Designing a minibinder for ribonuclease VapC

The target is ribonuclease VapC from Euryarchaeota.

Target sequence: MYLIDTDVIIDVLRKVEGSREFILELVKEGAFISTVTIAELFSGRDTRDPIKREKLLRFLSHFEALSVTTEIAVLAGELRRDYGLSLGDAIIAATATVYGLTVATGNVKHFGRIKDLPVLVPPYRNSKG

Starting binder sequence: SEEEEDDIFFLQLGFLRFWPLSKERDLRIDAEEIGGGIWRVSFIDNDTEEIINQDEVTEEVLREALRRLRKLLSEEDFEEVMRKMNVRYQ

Folding the sequences together gives this model.
């Protein structure tokens, strides 16, 4: 089962080629988002438009969201300290660790360094590899 | 249209999320025509009547989403989804 990083969700919202097919396969196998991803998406200034805000809420309603618990927050602080992660990335990594999930992300430089954290790189991002 | 493709995609997300959940919970799908050619598709827990997810789409979008779902699931799984769907016309 998967925890979908914010960058993959943004790819889907921007209609990056292959991103929709990828996310449909993840959801079929069981996929989650963190509430930190919701916060990052609503930090976009275009969400001030009520129409765009409602469309984003409608999209996100199709995902099961995992809250940032105290346990996750403690581990996120440690991962941020030990690996030099942004707070957002640290929360994603901590959430995936607590729930035993694979992080689906294009940001392999950040997540790939974390010991014992499974990472799935979206295939549509590897087309030039 | 691009808006139709968005609606198809959102509905596909609902169906693909619903299917694994329906193996562990008693769930149903209500597809109700609500006027103006718009269908309300609701994913509901039969025990609590909680709406897990809901979309409003055209009949064309609903048909296309189901056609695509058939390609993403086994024949047996697709038939089970269809058995859990209750269709109501206005």
């Amino acid at each position: 089962m998967y925890l979908i990083d914010t960058d993959v969700i943004i790819d889907v919202l921007r209609k990056v080629e292959g991103s929709r097919e990828f996310i449909l396969e993840l959801v079929k196998e069981g996929a989650f988002i963190s509430t930190v991803t919701i916060a990052e998406l609503f930090s976009g200034r275009d969400t001030r438009d009520p129409i765009k805000r409602e469309k984003l809420l409608r999209f996100l309603s199709h995902f099961e969201a995992l809250s940032v618990t105290t346990e996750i927050a403690v581990l996120a602080g440690e991962l941020r300290r030990d690996y030099g992660l942004s707070l957002g990335d640290a929360i994603i990594a901590a959430t995936a660790t607590v729930y035993g999930l694979t992080v689906a992300t294009g940001n392999v430089k950040h997540f790939g360094r974390i010991k014992d954290l499974p990472v799935l790189v979206p295939p549509y991002r590897n087309s030039k590899g | 249209s691009e808006e139709e493709e968005d609606d198809i995609f959102f509905l596909q997300l609902g169906f693909l999320r619903f299917w694994p959940l329906s193996k562990e919970r008693d769930l149903r799908i209500d597809a109700e025509e609500i006027g103006g050619g718009i269908w309300r598709v609701s994913f509901i827990d039969n025990d609590t009547e909680e709406i897990i997810n809901q979309d409003e789409v055209t009949e064309e979008v609903l048909r296309e989403a189901l056609r695509r779902l058939r390609k993403l699931l086994s024949e047996e799984d697709f038939e089970e989804v269809m058995r859990k769907m209750n269709v109501r016309y206005q």

All structures, and all verdicts on whether a change helps or harms binding, are computed rather than measured.

1. The first substitution is R to E at position 17, in the binder's first helix. R17 lies against target H62 and hydrogen-bonds to the backbone of S61. Where should this variant rank against the starting design, our incumbent? Far below it in predicted binding. E17 hydrogen-bonds to H62, but the S61 bond disappears, as do binder F10's contacts with H62 and binder D7's salt bridge to target R58. Reversing the charge seems to unsettle this whole patch.

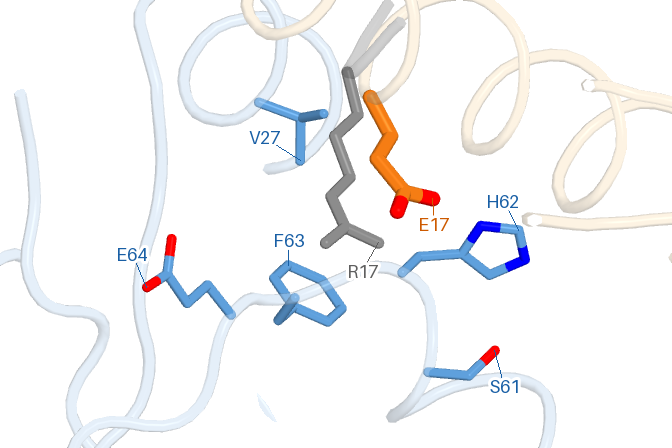
R to E at position 17 near target S61, H62 and E64, with the old side chain gray, the new one orange and target residues blue. The close-ups each come from a single predicted structure, whose polar contacts are dashed; the description keeps to bonds found in a majority of the models.

2. Binder E5, in the same helix, has a backbone hydrogen bond with target R20. Does E to W at position 5 tend to improve or spoil binding? It is predicted to spoil it. The bond survives and the ring adds no contact, so the cost may lie in removing a negative charge near an arginine.

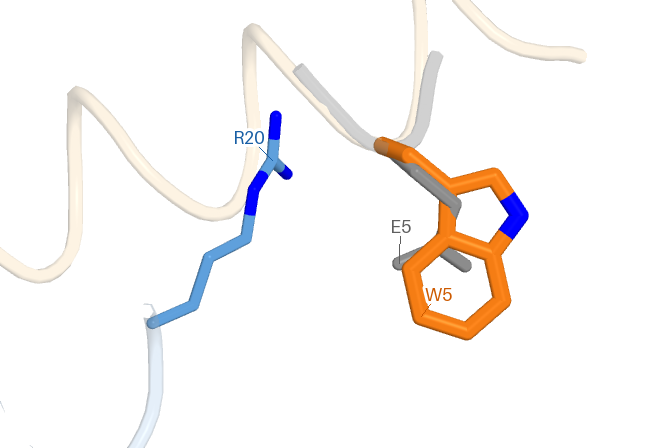
E to W at position 5, beside target R20.

3. Binder V57, on the third strand, only grazes target R58. How does V to E at position 57 stack up against the incumbent? Behind it, in the prediction. E57 forms a salt bridge with R58, so the contacts do not explain the decline. Perhaps glutamate suits the strand less well than valine.

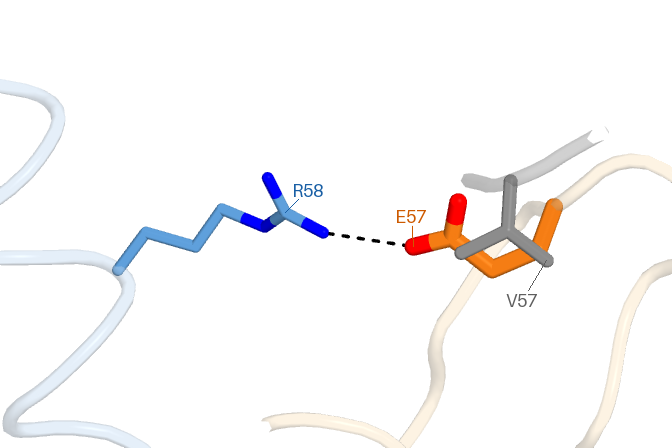
V to E at position 57, beside target R58.

4. On that strand, binder D55 forms a salt bridge with target R58 and a hydrogen bond with H62. Should we worry about D to Q at position 55? Yes, binding is predicted to worsen. Q55 keeps neither contact, and binder D7 also loses its bridge to R58. The short, charged aspartate probably helps hold that arginine in place.

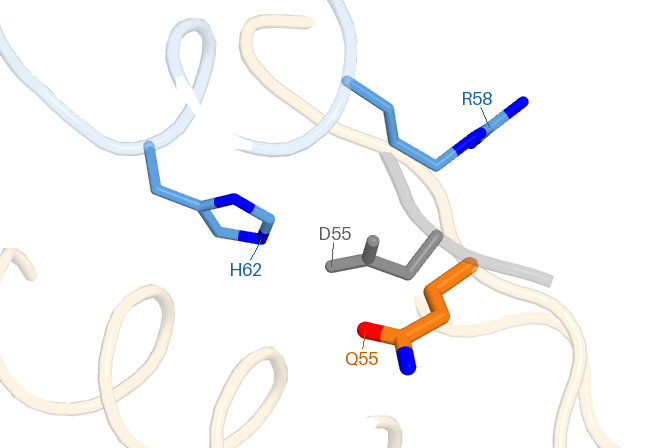
D to Q at position 55, with target R58 and H62.

5. Back in the first helix, binder Q12 rests against target L24. Where does Q to L at position 12 rank? Above the incumbent in predicted binding. L12 touches the same residue, but now one leucine meets another, which likely makes a better hydrophobic match than the polar amide did. This variant becomes the incumbent.

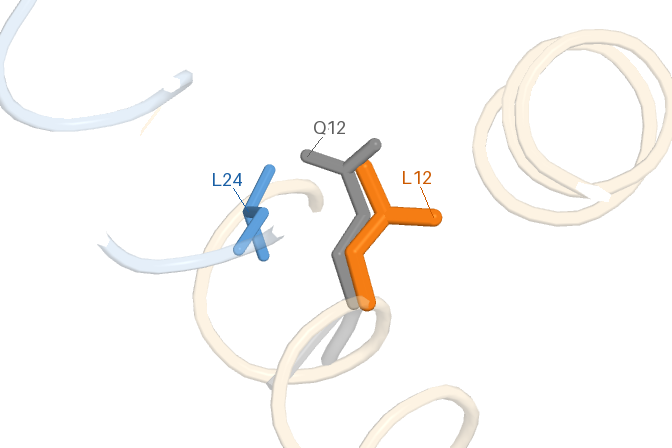
Q to L at position 12, against target L24.

6. Binder P20, further along that helix, touches target K28, E29 and G30. Does P to F at position 20 help or hurt? It is predicted to help. F20 keeps those neighbours and reaches target M1. Elsewhere, binder N53 gains a hydrogen bond to target H62, while binder R17 loses touch with target V27. The ring probably covers more surface, and replacing proline may also ease the helix. The incumbent now carries L12 and F20.

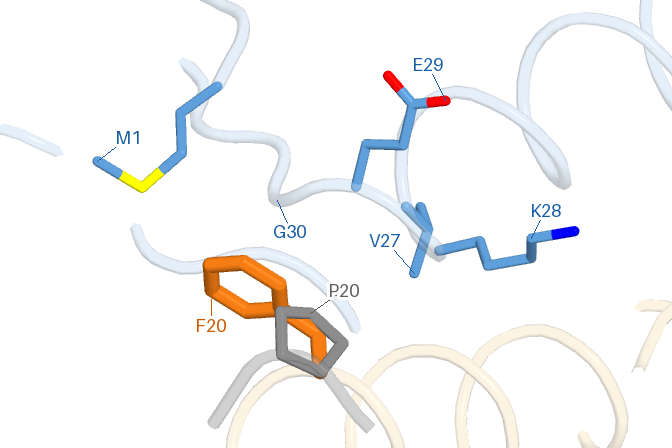
P to F at position 20, with target M1, K28, E29 and G30.

7. Binder R63, in the second helix, has no lasting contact with the target. How does R to K at position 63 compare with the incumbent? Roughly level in the model, so R63 stays. Lysine keeps the charge and likewise stays clear of the target, which probably explains the tie.

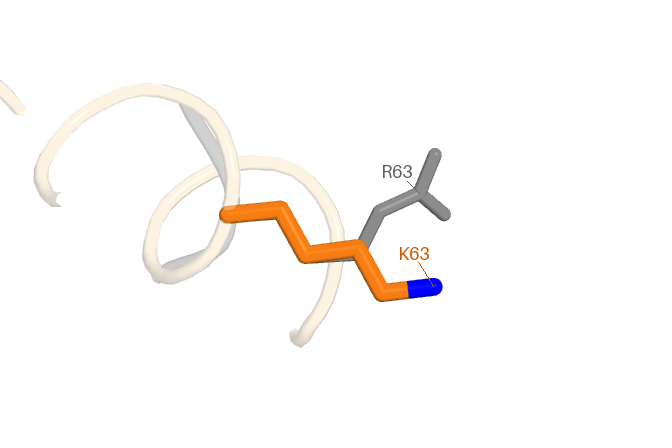
R to K at position 63, with no target residue close enough to draw.

8. Binder G14, in the first helix, just brushes target H62. Could G to A at position 14 wreck binding? No, it seems to leave predicted binding alone. A14 is just as lightly engaged, though binder N53 loses its hydrogen bond to H62. The methyl group apparently fits without adding much, and G14 stays.

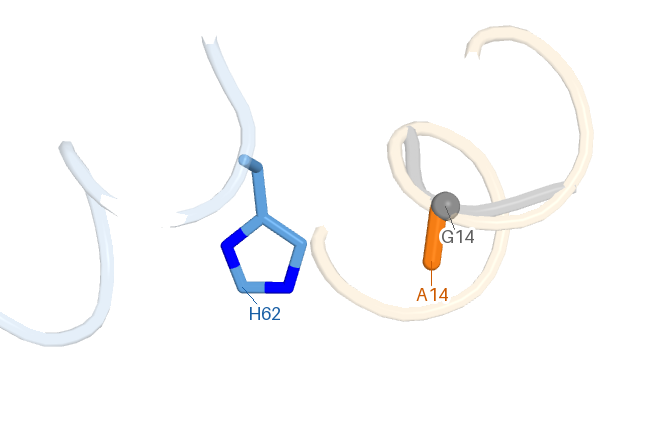
G to A at position 14, near target H62.

9. Binder F9, also in the first helix, nestles among target V12, R20, I23, L24 and F59. Where should F to H at position 9 rank? Level with the incumbent, by prediction. H9 touches only R20 and L24, and binder E5 loses its backbone bond to R20. A smaller ring may cover enough of this patch, but F9 stays.

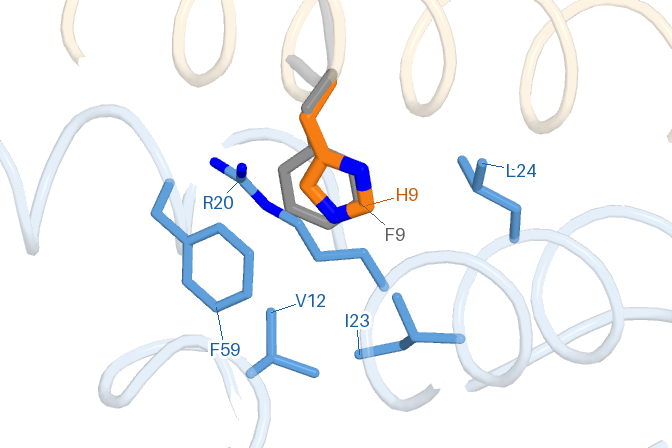
F to H at position 9, among target V12, R20, I23, L24 and F59.

10. Next door, binder F10 lies against target K55, R58, F59 and H62, with a backbone hydrogen bond to H62. Does F to D at position 10 improve or spoil binding? It is predicted to do neither, so F10 stays. D10 retains only the H62 contacts. The binder also loses the bond from E5 to target R20 and the bridge from D55 to target R58, while its W19 meets target K28. A negative charge near K55 and R58 might offset the losses, although no new salt bridge appears.

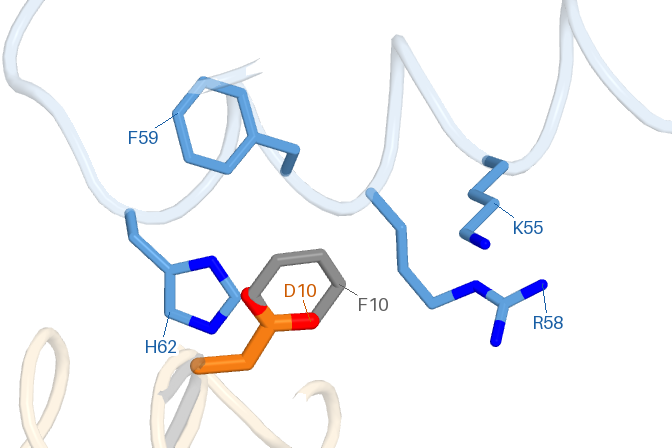
F to D at position 10, with target K55, R58, F59 and H62.

11. Binder L72, in the second helix, has a backbone hydrogen bond with target K28. How does L to K at position 72 stack up? About even in predicted binding, so L72 stays. K72 keeps the bond, touches target L24 and forms salt bridges with target E21 and E25. Such pairs may earn little when water competes for the charges.

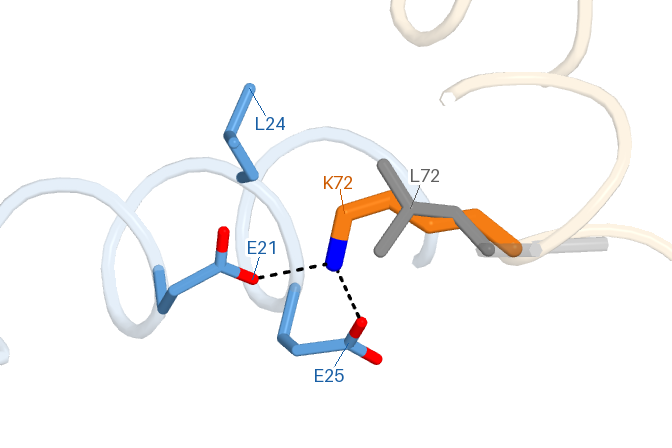
L to K at position 72, with target E21, L24 and E25.

12. We return to binder F9, in its largely hydrophobic patch on the target. Is F to L at position 9 cause for concern? No, predicted binding holds about steady. L9 touches target R20 and L24, and binder N53 shifts its hydrogen bond from target H62 to the backbone of S61. As with histidine, moderate bulk appears sufficient, so a ring seems optional. The incumbent is unchanged.

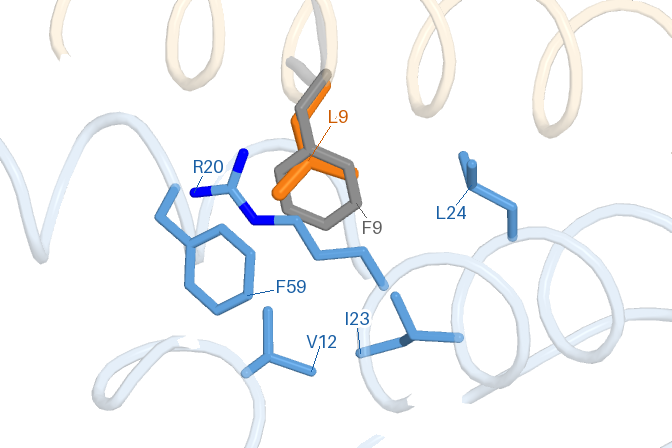
F to L at position 9, among target V12, R20, I23, L24 and F59.

13. Binder F9, which reaches from target R20 and L24 to V12, I23 and F59, is replaced again. Where does F to S at position 9 rank? Far below the incumbent in predicted binding. S9 touches only R20, hydrogen-bonding to it, and binder E5 trades its backbone bond with R20 for a salt bridge. Unlike histidine and leucine, serine fails to reach L24, and probably leaves the patch uncovered.

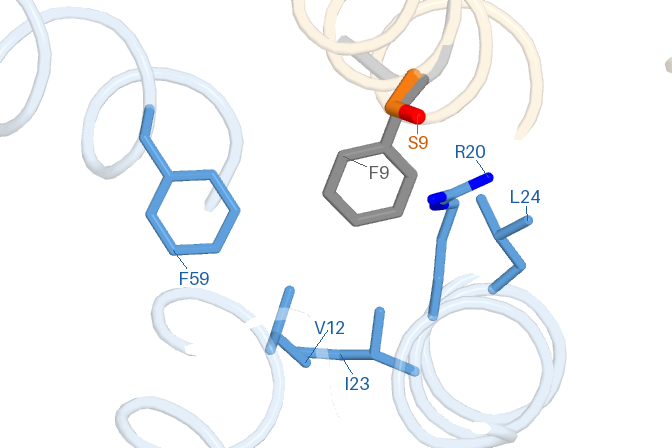
F to S at position 9, among target V12, R20, I23, L24 and F59.

14. Binder D7, in the first helix, forms a salt bridge with target R58. Does D to E at position 7 help or hurt? Neither, the model suggests. E7 makes the same bridge, so the flexible arginine can probably accommodate either length. D7 stays.

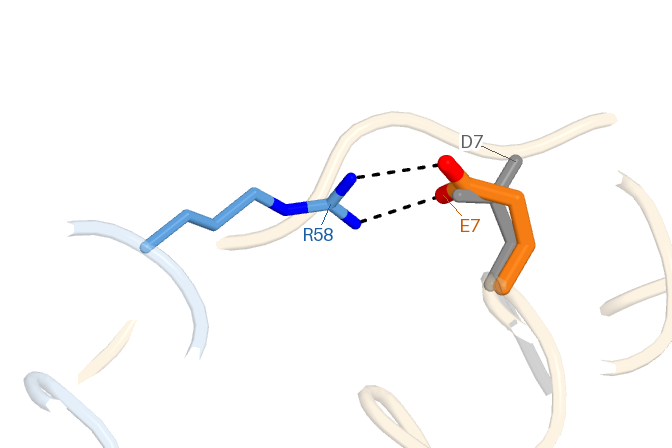
D to E at position 7, beside target R58.

15. Binder F9 has the charged R20 among its otherwise nonpolar target neighbours. How does F to D at position 9 compare with the incumbent? Far behind it in predicted binding. D9 forms a salt bridge with R20 but leaves the other neighbours, including L24. Binder E2 loses its bridge to target K15 and binder E5 its bond to R20, although binder W19 meets target K28. As with serine, a polar link seems a poor exchange for covering the patch.

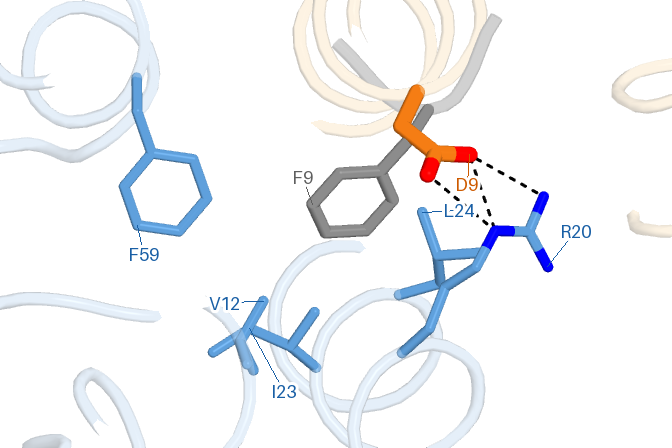
F to D at position 9, among target V12, R20, I23, L24 and F59.

16. Binder F20 rests against target M1, K28, E29 and G30. Should we worry about F to Y at position 20? No, predicted binding is about the same. Y20 keeps the same neighbours, suggesting that the ring does the work and the hydroxyl adds little. F20 stays.

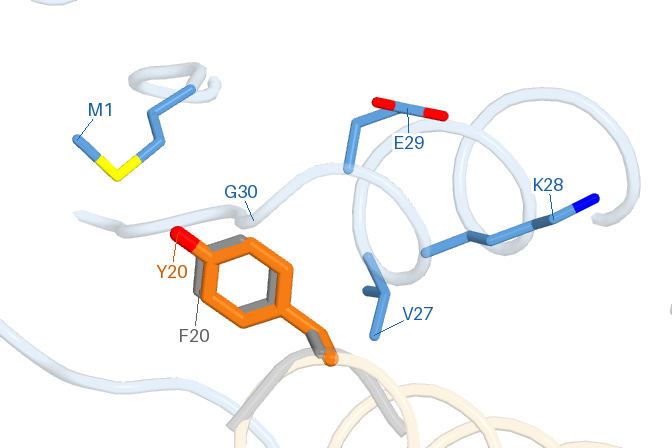
F to Y at position 20, with target M1, K28, E29 and G30.

The best design overall carries Q to L at position 12 and P to F at position 20. It is predicted to bind better than the starting design, and its interface is modelled with confidence.

Final binder sequence: SEEEEDDIFFLLLGFLRFWFLSKERDLRIDAEEIGGGIWRVSFIDNDTEEIINQDEVTEEVLREALRRLRKLLSEEDFEEVMRKMNVRYQ

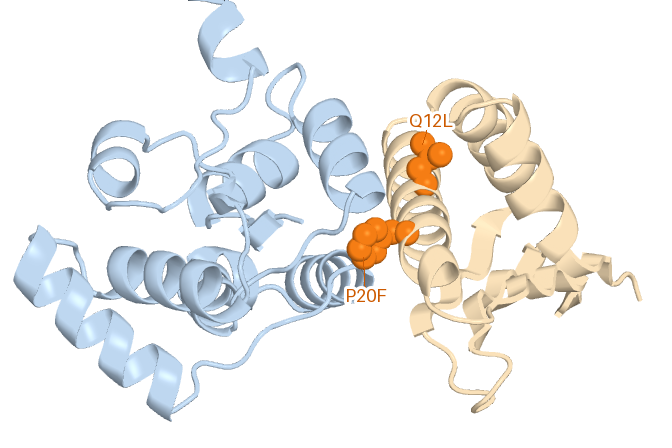
The final complex, with the target pale blue, the binder pale orange and the side chains changed from the start as orange spheres.

The predictions favor a binder helix that lays nonpolar side chains along target L24 and its neighbours. Binder position 12 prefers leucine to glutamine, and position 20 prefers an aromatic ring, F or Y, to proline. Position 9 needs enough bulk to reach L24, with F, H and L all serving. Binder L13 and L16 share this surface but are untested, while F10, despite its broad contact, can give way to aspartate.

Around that core, the predictions favor acidic binder residues facing target K15, R20, K55 and R58. Keep binder E5 and D55, and use D or E at position 7. Binder E2 and D6 also form salt bridges, though neither is varied here. Avoid serine or aspartate at position 9, tryptophan at 5, glutamine at 55 and glutamate at 17. An added salt bridge is not enough to justify a substitution: predicted binding stays level with lysine at 72 and falls with glutamate at 57.